# Reshaping a nanobody against a CENP-V/GFA domain protein

Our target is a CENP-V/GFA domain-containing protein from leotiomyceta.

Target sequence: MSEGGCFCGAHFVIAPIARRHTITTSMHTLLPTNIPQITGSTYSTNIVVPGDGFSVTQGTPKTYAKKADSGSEITSYFCGDCGTTLFRSTPSFGDAKIIKVGVMDNAEKAFADAKPAVELFAKDRVSWVGAAEGAEQKQAMS

Starting nanobody, numbered sequentially along the chain: QVQLVESGGGLVQAEGSLRLSCLVSGDTFEFAPKGWYRQAPGKQREFVARIYIFGETKYADSVRGRFTISKDNSKKTLYLQMGSLQPEDTAVYYCRLEDSKSYWGQGTQVTVSS

In silico complex, binder last:
């Protein structure tokens, strides 16, 4: 299992280790997905894990749900004390959890292990950010 | 462009089994929920089964325990294994990819004779 948490330490999460599930890292750029407002960046790096084996082991995250441009509802789970977004969920992914890589313990290793296999919303990439080498480039969710 | 092509339909006797396949072309297969719907003559199209990215499934009550949805990501193929078929299962079966917009196949006829 992999562990992580929020900046202030009020929340901990556990995610599956070496599961047979694909971990997908996606990058979202500016509009229409509101990624810049959530991350303060032109993209986010995520690990998509099965809901089975994922849990919040300490704390009770606050939630905020908003409809994406696709019409799907996306729910953010975040620390009410320090504002860290821990993970998100959407009905389109069933019970899967979309974890922000930056909340995982040992961040240097976590990011090294999260080289994106897929980049989503490539059409919205800002001009000064290059495509991740070797990643499949999708214009939107597909 | 996304295209979905169903196959495996046909005539089968009651209590028999049939396996439907849906080949998805294009590059949207992995993330979107995907599923099967059916439409009997004179009726509205109805939900049959859905499968999500990591294999979680949902079924209509009328088929639970008899039908099994599955997928093969490497072949971009969705399956529906239908067992214990009854005449009431007679319909055109459609596969659907439930992204931000819906993509539908052309359908395959399943006819269950008593």
């Amino acid at each position: 299992m992999s562990e992580g948490g929020c900046f202030c330490g009020a929340h901990f999460v556990i995610a599956p280790i070496a599961r047979r599930h694909t971990i997908t890292t996606s990058m979202h750029t500016l509009l229409p997905t509101n990624i810049p407002q959530i991350t303060g960046s032109t993209y986010s790096t995520n690990i998509v894990v099965p809901g089975d084996g994922f849990s919040v082991t300490q704390g009770t995250p606050k939630t905020y749900a908003k409809k994406a441009d696709s019409g799907s509802e996306i729910t953010s789970y975040f620390c009410g004390d320090c504002g860290t977004t821990l993970f998100r969920s959407t009905p389109s992914f069933g019970d899967a959890k979309i974890i922000k890589v930056g909340v995982m313990d040992n961040a240097e290793k976590a990011f090294a292990d999260a080289k994106p296999a897929v980049e989503l919303f490539a059409k919205d990439r800002v001009s000064w950010v290059g495509a991740a080498e070797g990643a499949e480039q999708k214009q939107a969710m597909s | 462009q996304v295209q979905l092509v169903e196959s495996g339909g046909g005539l089968v006797q009651a209590e028999g089994s049939l396996r439907l396949s849906c080949l998805v072309s294009g590059d949207t297969f992995e993330f979107a929920p995907k599923g099967w719907y059916r439409q009997a003559p004179g009726k509205q199209r109805e939900f049959v089964a859905r499968i999500y990215i990591f294999g979680e499934t949902k079924y209509a009550d009328s088929v639970r325990g008899r039908f099994t949805i599955s997928k093969d990501n490497s072949k971009k193929t969705l399956y529906l294994q239908m067992g214990s078929l009854q005449p009431e299962d007679t319909a055109v079966y459609y596969c659907r990819l439930e992204d931000s917009k819906s993509y539908w196949g052309q359908g395959t006829q399943v006819t269950v004779s008593s």

Every structure and every effect on binding here comes from computer prediction, not from measurement.

## CDR2 and its partners in CDR1 and CDR3

We begin with Y52H/F54H in the nanobody's CDR2. Y52 rests against the target loop at S92, F93 and G94, while F54 lies among the target's H21, V48, V49, P50 and A96. The pair is expected to hurt. No dependable binding arrangement emerges, so we have no new contacts to read. Histidine is smaller and more polar than either original residue, and may cover these surfaces poorly. The starting design remains the current lead.

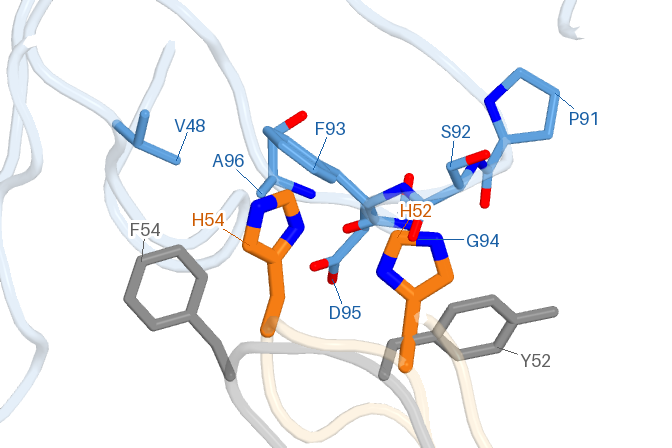
F54H and Y52H overlaid on the earlier pose near target V48 and P91 to A96, with old side chains gray, new ones orange and target residues blue. Throughout, dashed lines are the polar contacts of just the one model drawn; a bond that most other predictions lack is treated as absent in the text.

Next comes E56N/D99W. In CDR2, E56 hydrogen-bonds to the backbone of target D95, despite their shared negative charge. In CDR3, D99 hydrogen-bonds to S142, the target's last residue. We expect this candidate to hurt too, and its placement is uncertain. Asparagine removes the charge conflict but has a shorter reach, and tryptophan is very bulky, so either hydrogen bond could be a casualty.

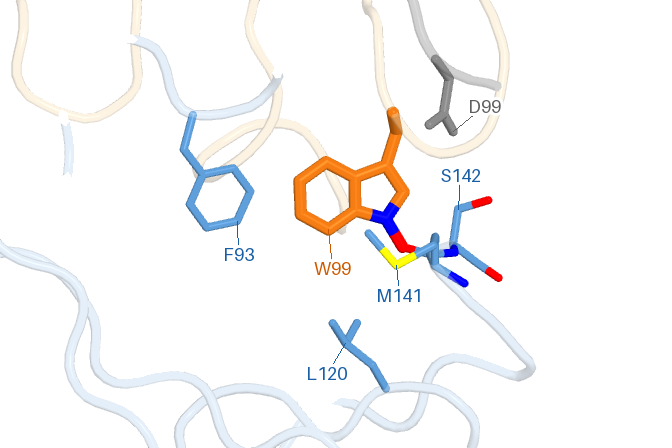
D99W beside target F93, L120, M141 and S142.

Now consider F31R/Y52R/F54K. F31, in CDR1, touches target F93 and V118, and the other two are the CDR2 aromatics we just met. The prediction is that this hurts, with the nanobody finding no clear seat. The likely trouble is putting charges, which prefer water, against largely nonpolar surfaces.

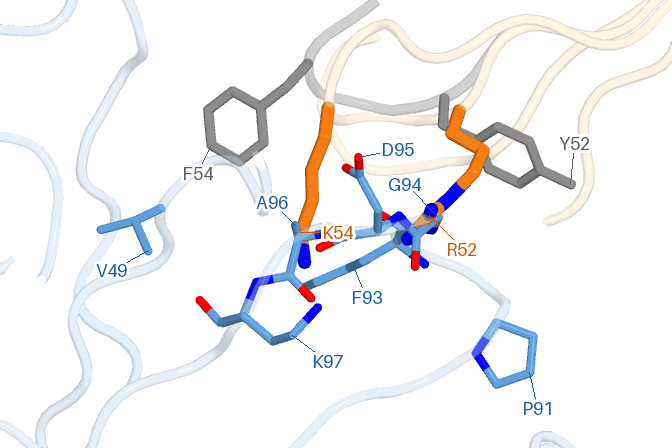
F54K and Y52R overlaid on the earlier pose, with target V49, P91 and F93 to K97.

D99S/S100R changes only CDR3, where D99 bonds to target S142 and S100 just grazes target S70. It is expected to hurt, and the complex is poorly defined. Serine may be too short to keep the bond, or the swing toward positive charge may be unwelcome.

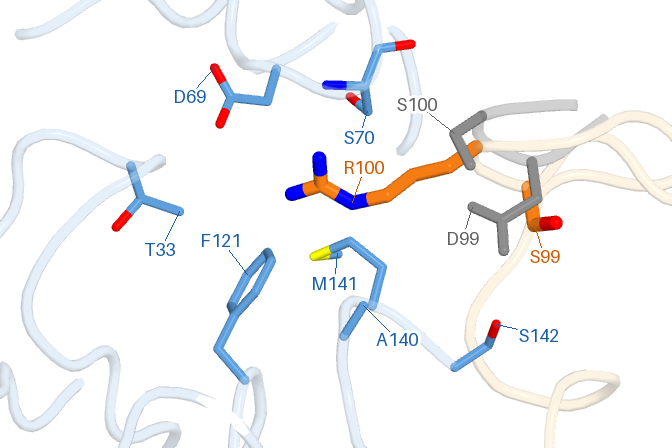
S100R and D99S on the earlier pose, near target D69, S70, F121 and S142.

What about F31Q/F54M? These replacements remove the ring touching target F93 and V118 and the ring beside target V48 to P50. Together they are expected to hurt, leaving no trustworthy geometry. Methionine preserves nonpolar character and glutamine does not, which makes position 31 my suspect, although this candidate cannot separate them.

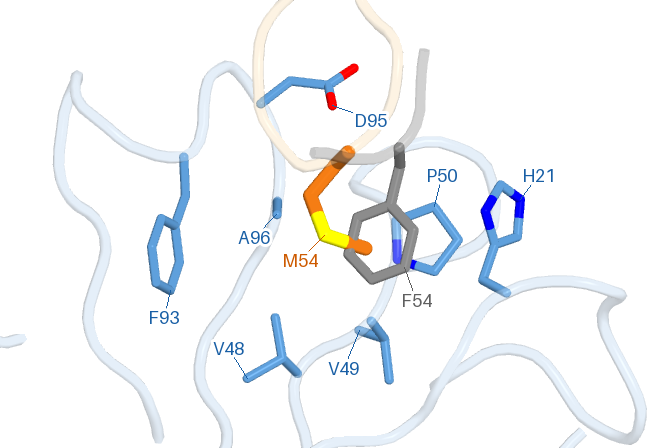
F54M superimposed on the earlier pose, among target H21, V48, V49, P50 and A96.

E30Q/D99E neutralizes a CDR1 residue with no steady target contact and lengthens the acid that bonds to target S142. Conservative as that sounds, we expect it to hurt. The docking becomes unreliable. Perhaps the bond needs aspartate's exact reach, but the contacts offer no firm explanation.

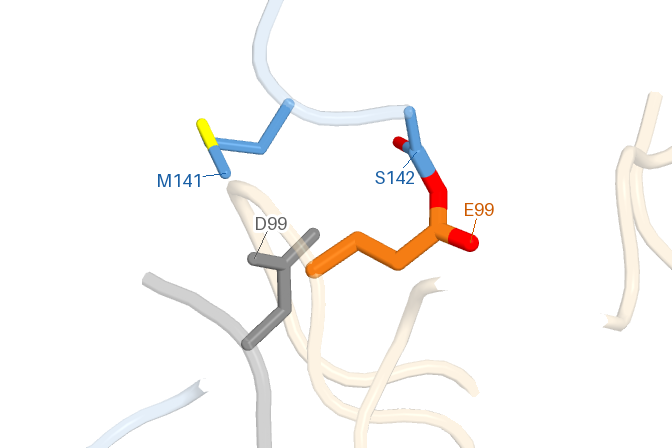
D99E next to target M141 and S142.

Back in CDR2, I53V/F54R shortens an isoleucine that only brushes target F93 and A96, and replaces the phenylalanine on the V48 to P50 patch. This is also expected to hurt, without a settled binding position. Arginine's charge against valines and proline seems a likelier problem than the loss of one carbon at 53.

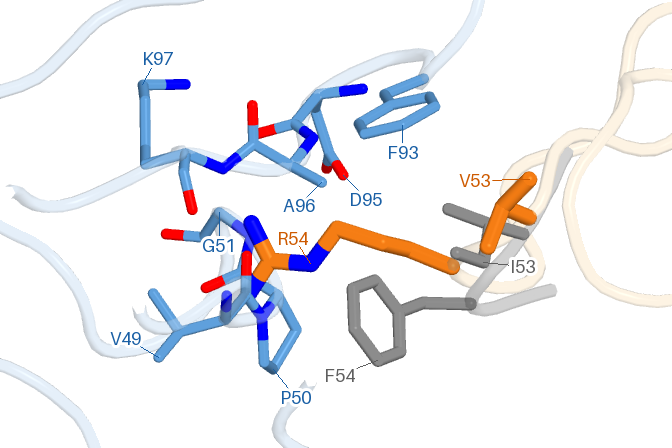
F54R and I53V laid over the earlier pose, with target V49, P50, F93, D95 and A96.

T28I/Y52S/S100H reaches into every CDR. T28 touches and hydrogen-bonds to target S142, Y52 covers the target's S92 to G94 loop, and S100 skims target S70. The combination is expected to hurt, and we cannot say where it would sit. Isoleucine has no hydroxyl for the bond and serine has little surface to offer the loop, and either loss could matter.

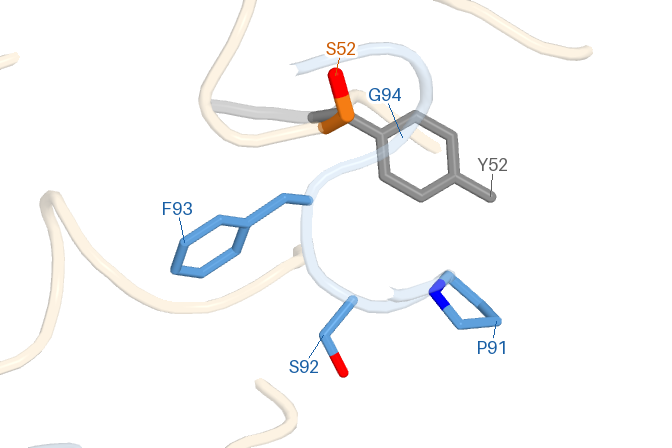
Y52S on the earlier pose, facing target P91, S92, F93 and G94.

## The rim near the target's C-terminus, and the D95 loop

Take D27S/T28K/F54Y. D27, in CDR1, lies near the like-charged target E136 and makes a backbone hydrogen bond with target K138. T28 bonds to target S142, and F54 fills its nonpolar patch. The expected effect is to hurt, with no convincing complex. Any relief of repulsion is apparently outweighed, possibly by a new lysine near target K138 or a hydroxyl pushed into the patch.

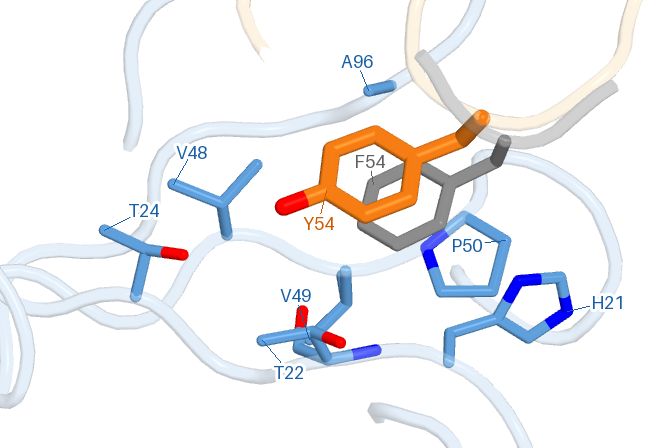
F54Y overlaid on the earlier pose, with target H21, T22, T24, V48, V49 and P50.

E56R/S100Y reverses the charge beside target D95 and puts a ring where serine grazes target S70. We expect it to hurt, and the predicted placement is doubtful. Arginine could in principle pair with D95, but it cannot accept a backbone hydrogen bond as glutamate can. The tyrosine may contribute as well.

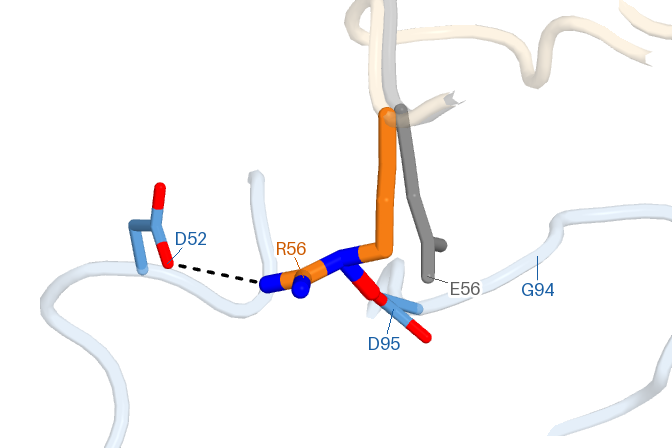
E56R near target D52, G94 and D95.

With F54N/S100N, asparagine replaces both the ring against target V48 to P50 and the serine at the edge of target S70. This is expected to hurt, and no orientation stands out. A short, polar amide at 54 would probably leave the nonpolar patch poorly covered.

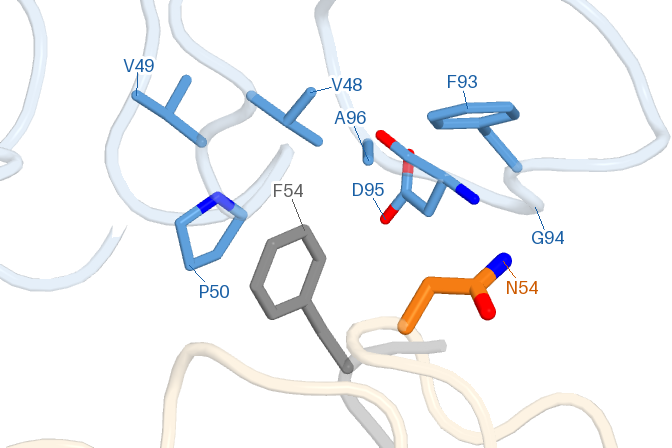
F54N beside target V48 to P50 and F93 to A96.

D27Y/E56K removes the two acids that sit near target acids: D27 by E136, and E56 by D95. This, too, is expected to hurt, and yields no reliable structure. So a nearby like charge does not automatically mark something to fix. E56's hydrogen bond may be worth more than the repulsion costs, or tyrosine may fit badly at 27.

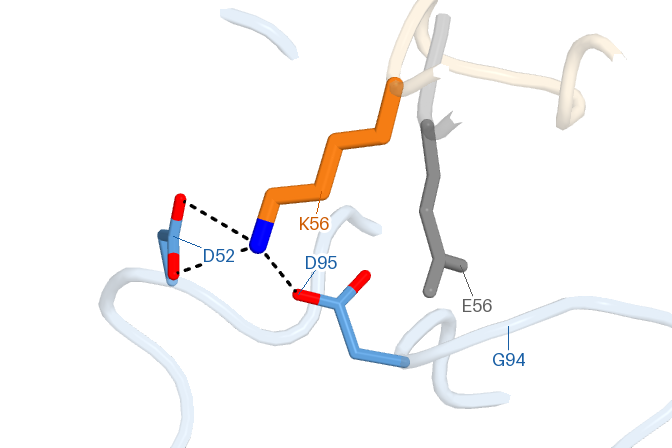
E56K with target D52, G94 and D95.

T28S/F54S/E56Y trims the threonine on target S142, shrinks the residue on the V48 to P50 patch and replaces the acid bonded to target D95. The set is expected to hurt, with the binding mode unresolved. I would suspect the CDR2 replacements, which give up both nonpolar bulk and a charged hydrogen-bond acceptor.

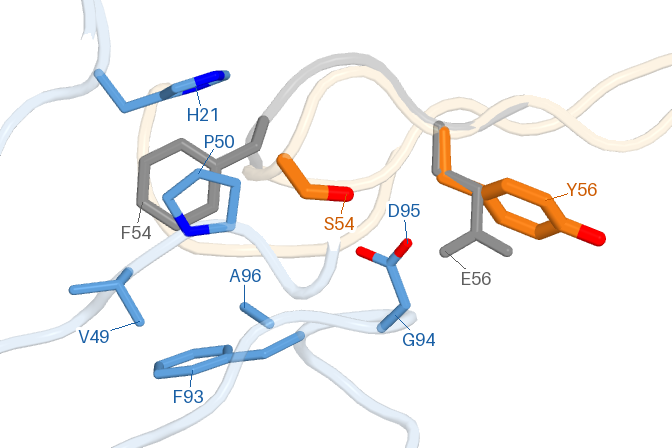
F54S and E56Y placed on the earlier pose, near target H21, V49, P50, D95 and A96.

## Around CDR2 and along CDR1

Now T28S/G55D/T57A. T28 bonds to target S142, while G55 and T57, in CDR2, have no steady contact with the target. This candidate is expected to help, and it becomes the current lead, with all three replacements carried forward.

S28 still touches target S142 but loses the hydrogen bond, and A57 makes no steady contact. D55 forms a salt bridge with R19, in a target loop. In this design F54 also touches target R19 and R20, and makes a backbone hydrogen bond with R19. The new charge pair is the most plausible source of the gain, perhaps by anchoring CDR2 beside the nonpolar patch, though it is not tested alone.

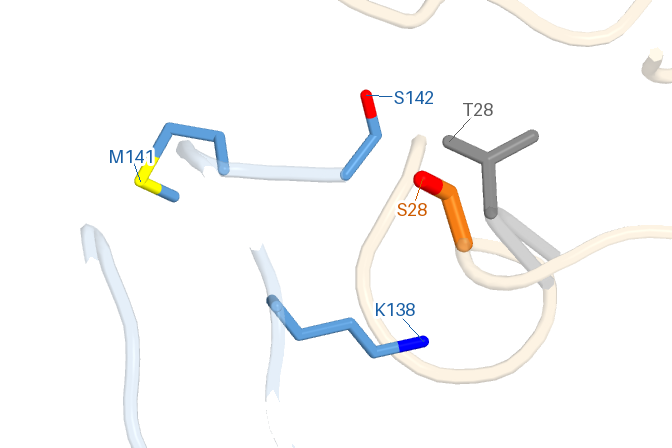
T28S beside target K138, M141 and S142.

On that lead we try P33I/F54L. P33, in CDR1, rests on target S92, and F54 now spans target R19 to H21, V48 to P50 and A96. We expect little difference, so the current lead stays.

I33 keeps the S92 contact. L54 retains the backbone bond with R19 and the contacts with V48 to P50, but gives up the rest of its packing. Elsewhere, nanobody F31 gains target L120, while I53 loses target H21 and D27 loses its bond with target K138. Proximity to the negative target E136 passes from D27 to E30. Gains and losses may roughly cancel, and position 54 apparently need not be aromatic.

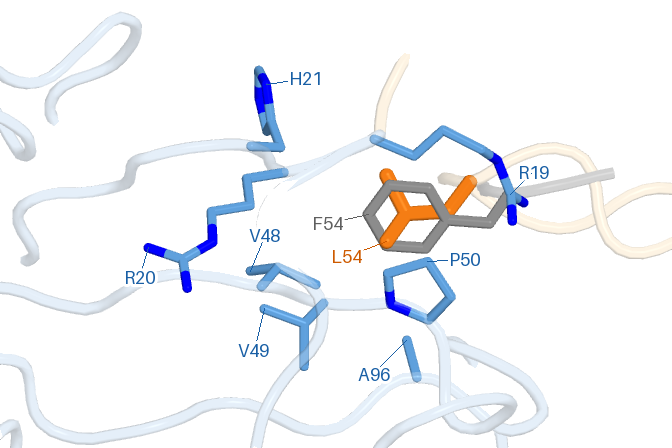
F54L among target R19, R20, H21, V48, V49, P50 and A96.

Next is F54M/K101G, which changes that same phenylalanine and a CDR3 lysine with no steady target contact. The pair is expected to help greatly. It becomes the current lead, and both replacements stay.

M54 keeps the backbone bond with target R19 and lies against R20, V48, V49, P50 and A96. G101 has no steady contact. Nanobody F31 picks up target L120, while I53 loses target H21 and D99 no longer presses against target S142. These shifts do not explain so large a gain. Flexible methionine may fit the patch well, or glycine may let CDR3 relax. Remember that F54M was expected to hurt when paired with F31Q in the starting design, so its company seems to matter.

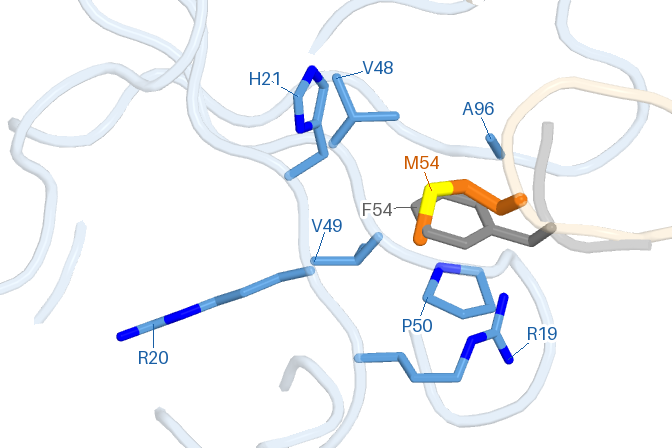
F54M with target R19, R20, H21, V48, V49, P50 and A96.

Now D27S/S100Y. In the current lead, D27 has its backbone bond with target K138 and touches target S142, while S100 has no steady partner. This candidate is expected to hurt, and we keep the lead. S27 makes only glancing contact with K138. Y100 reaches target S70, but F31 loses target H21. My reading is that the added CDR3 contact fails to make up for a loosened CDR1.

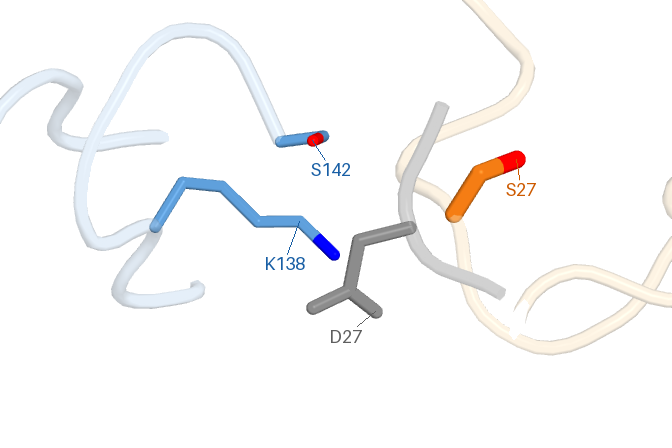
D27S near target K138 and S142.

Then we have F31W/Y52I/D55L. F31 by now nestles among target H21, I23, F93, V118, L120 and K138. Y52 covers the target's S92 to G94 loop, and D55 pairs with target R19. The combination is expected to hurt badly, and no credible complex remains. Leucine cannot form the salt bridge, isoleucine lacks tyrosine's flat face, and tryptophan may overfill its site. We cannot apportion the blame.

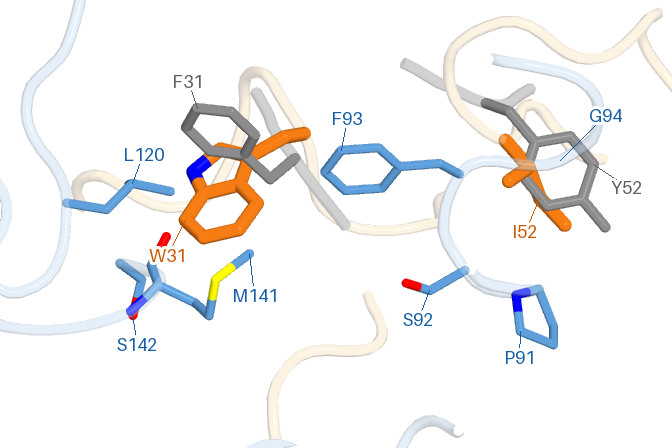
F31W and Y52I overlaid on the earlier pose, with target P91 to G94, L120, M141 and S142.

## The whole interface

The best design overall carries T28S/F54M/G55D/T57A/K101G. Its predicted binding is far better than the starting design's, although confidence in the modelled interface is only moderate.

Its sequence: QVQLVESGGGLVQAEGSLRLSCLVSGDSFEFAPKGWYRQAPGKQREFVARIYIMDEAKYADSVRGRFTISKDNSKKTLYLQMGSLQPEDTAVYYCRLEDSGSYWGQGTQVTVSS

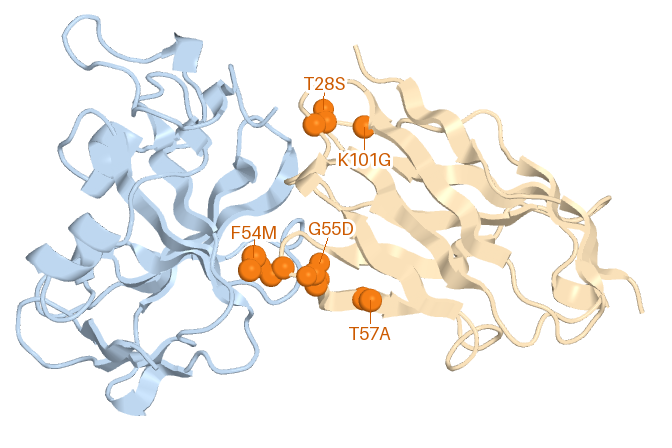
The whole final complex, with the target pale blue, the nanobody pale orange and side chains that differ from the start as orange spheres.

So what does this target want? Every candidate changes several positions, so these preferences are inferences. The predictions favor nonpolar coverage of two patches formed largely by target strands. One takes phenylalanine at nanobody position 31, against target I23, V118 and L120 and the loop residue F93. The other takes a sizeable nonpolar side chain at 54, against target V48 to P50. Methionine appears there in the best design, and phenylalanine and leucine also fit. Y52, with support from P33 and I53, covers the target's S92 to G94 loop.

Around this core, the predictions favor acids with specific partners: D55 with target R19, E56 with the backbone of target D95, D99 with target S142, and D27 beside target K138. E30 adds a hydrogen bond to target H21. The best design has small residues at 28, 57 and 101, though their separate contributions are unknown.

The predictions argue against charged or small polar residues at 31, 52 and 54, and against adding bulk at 100. They also discourage replacing an acid merely because a like charge is nearby, so look first at the hydrogen bond you might lose.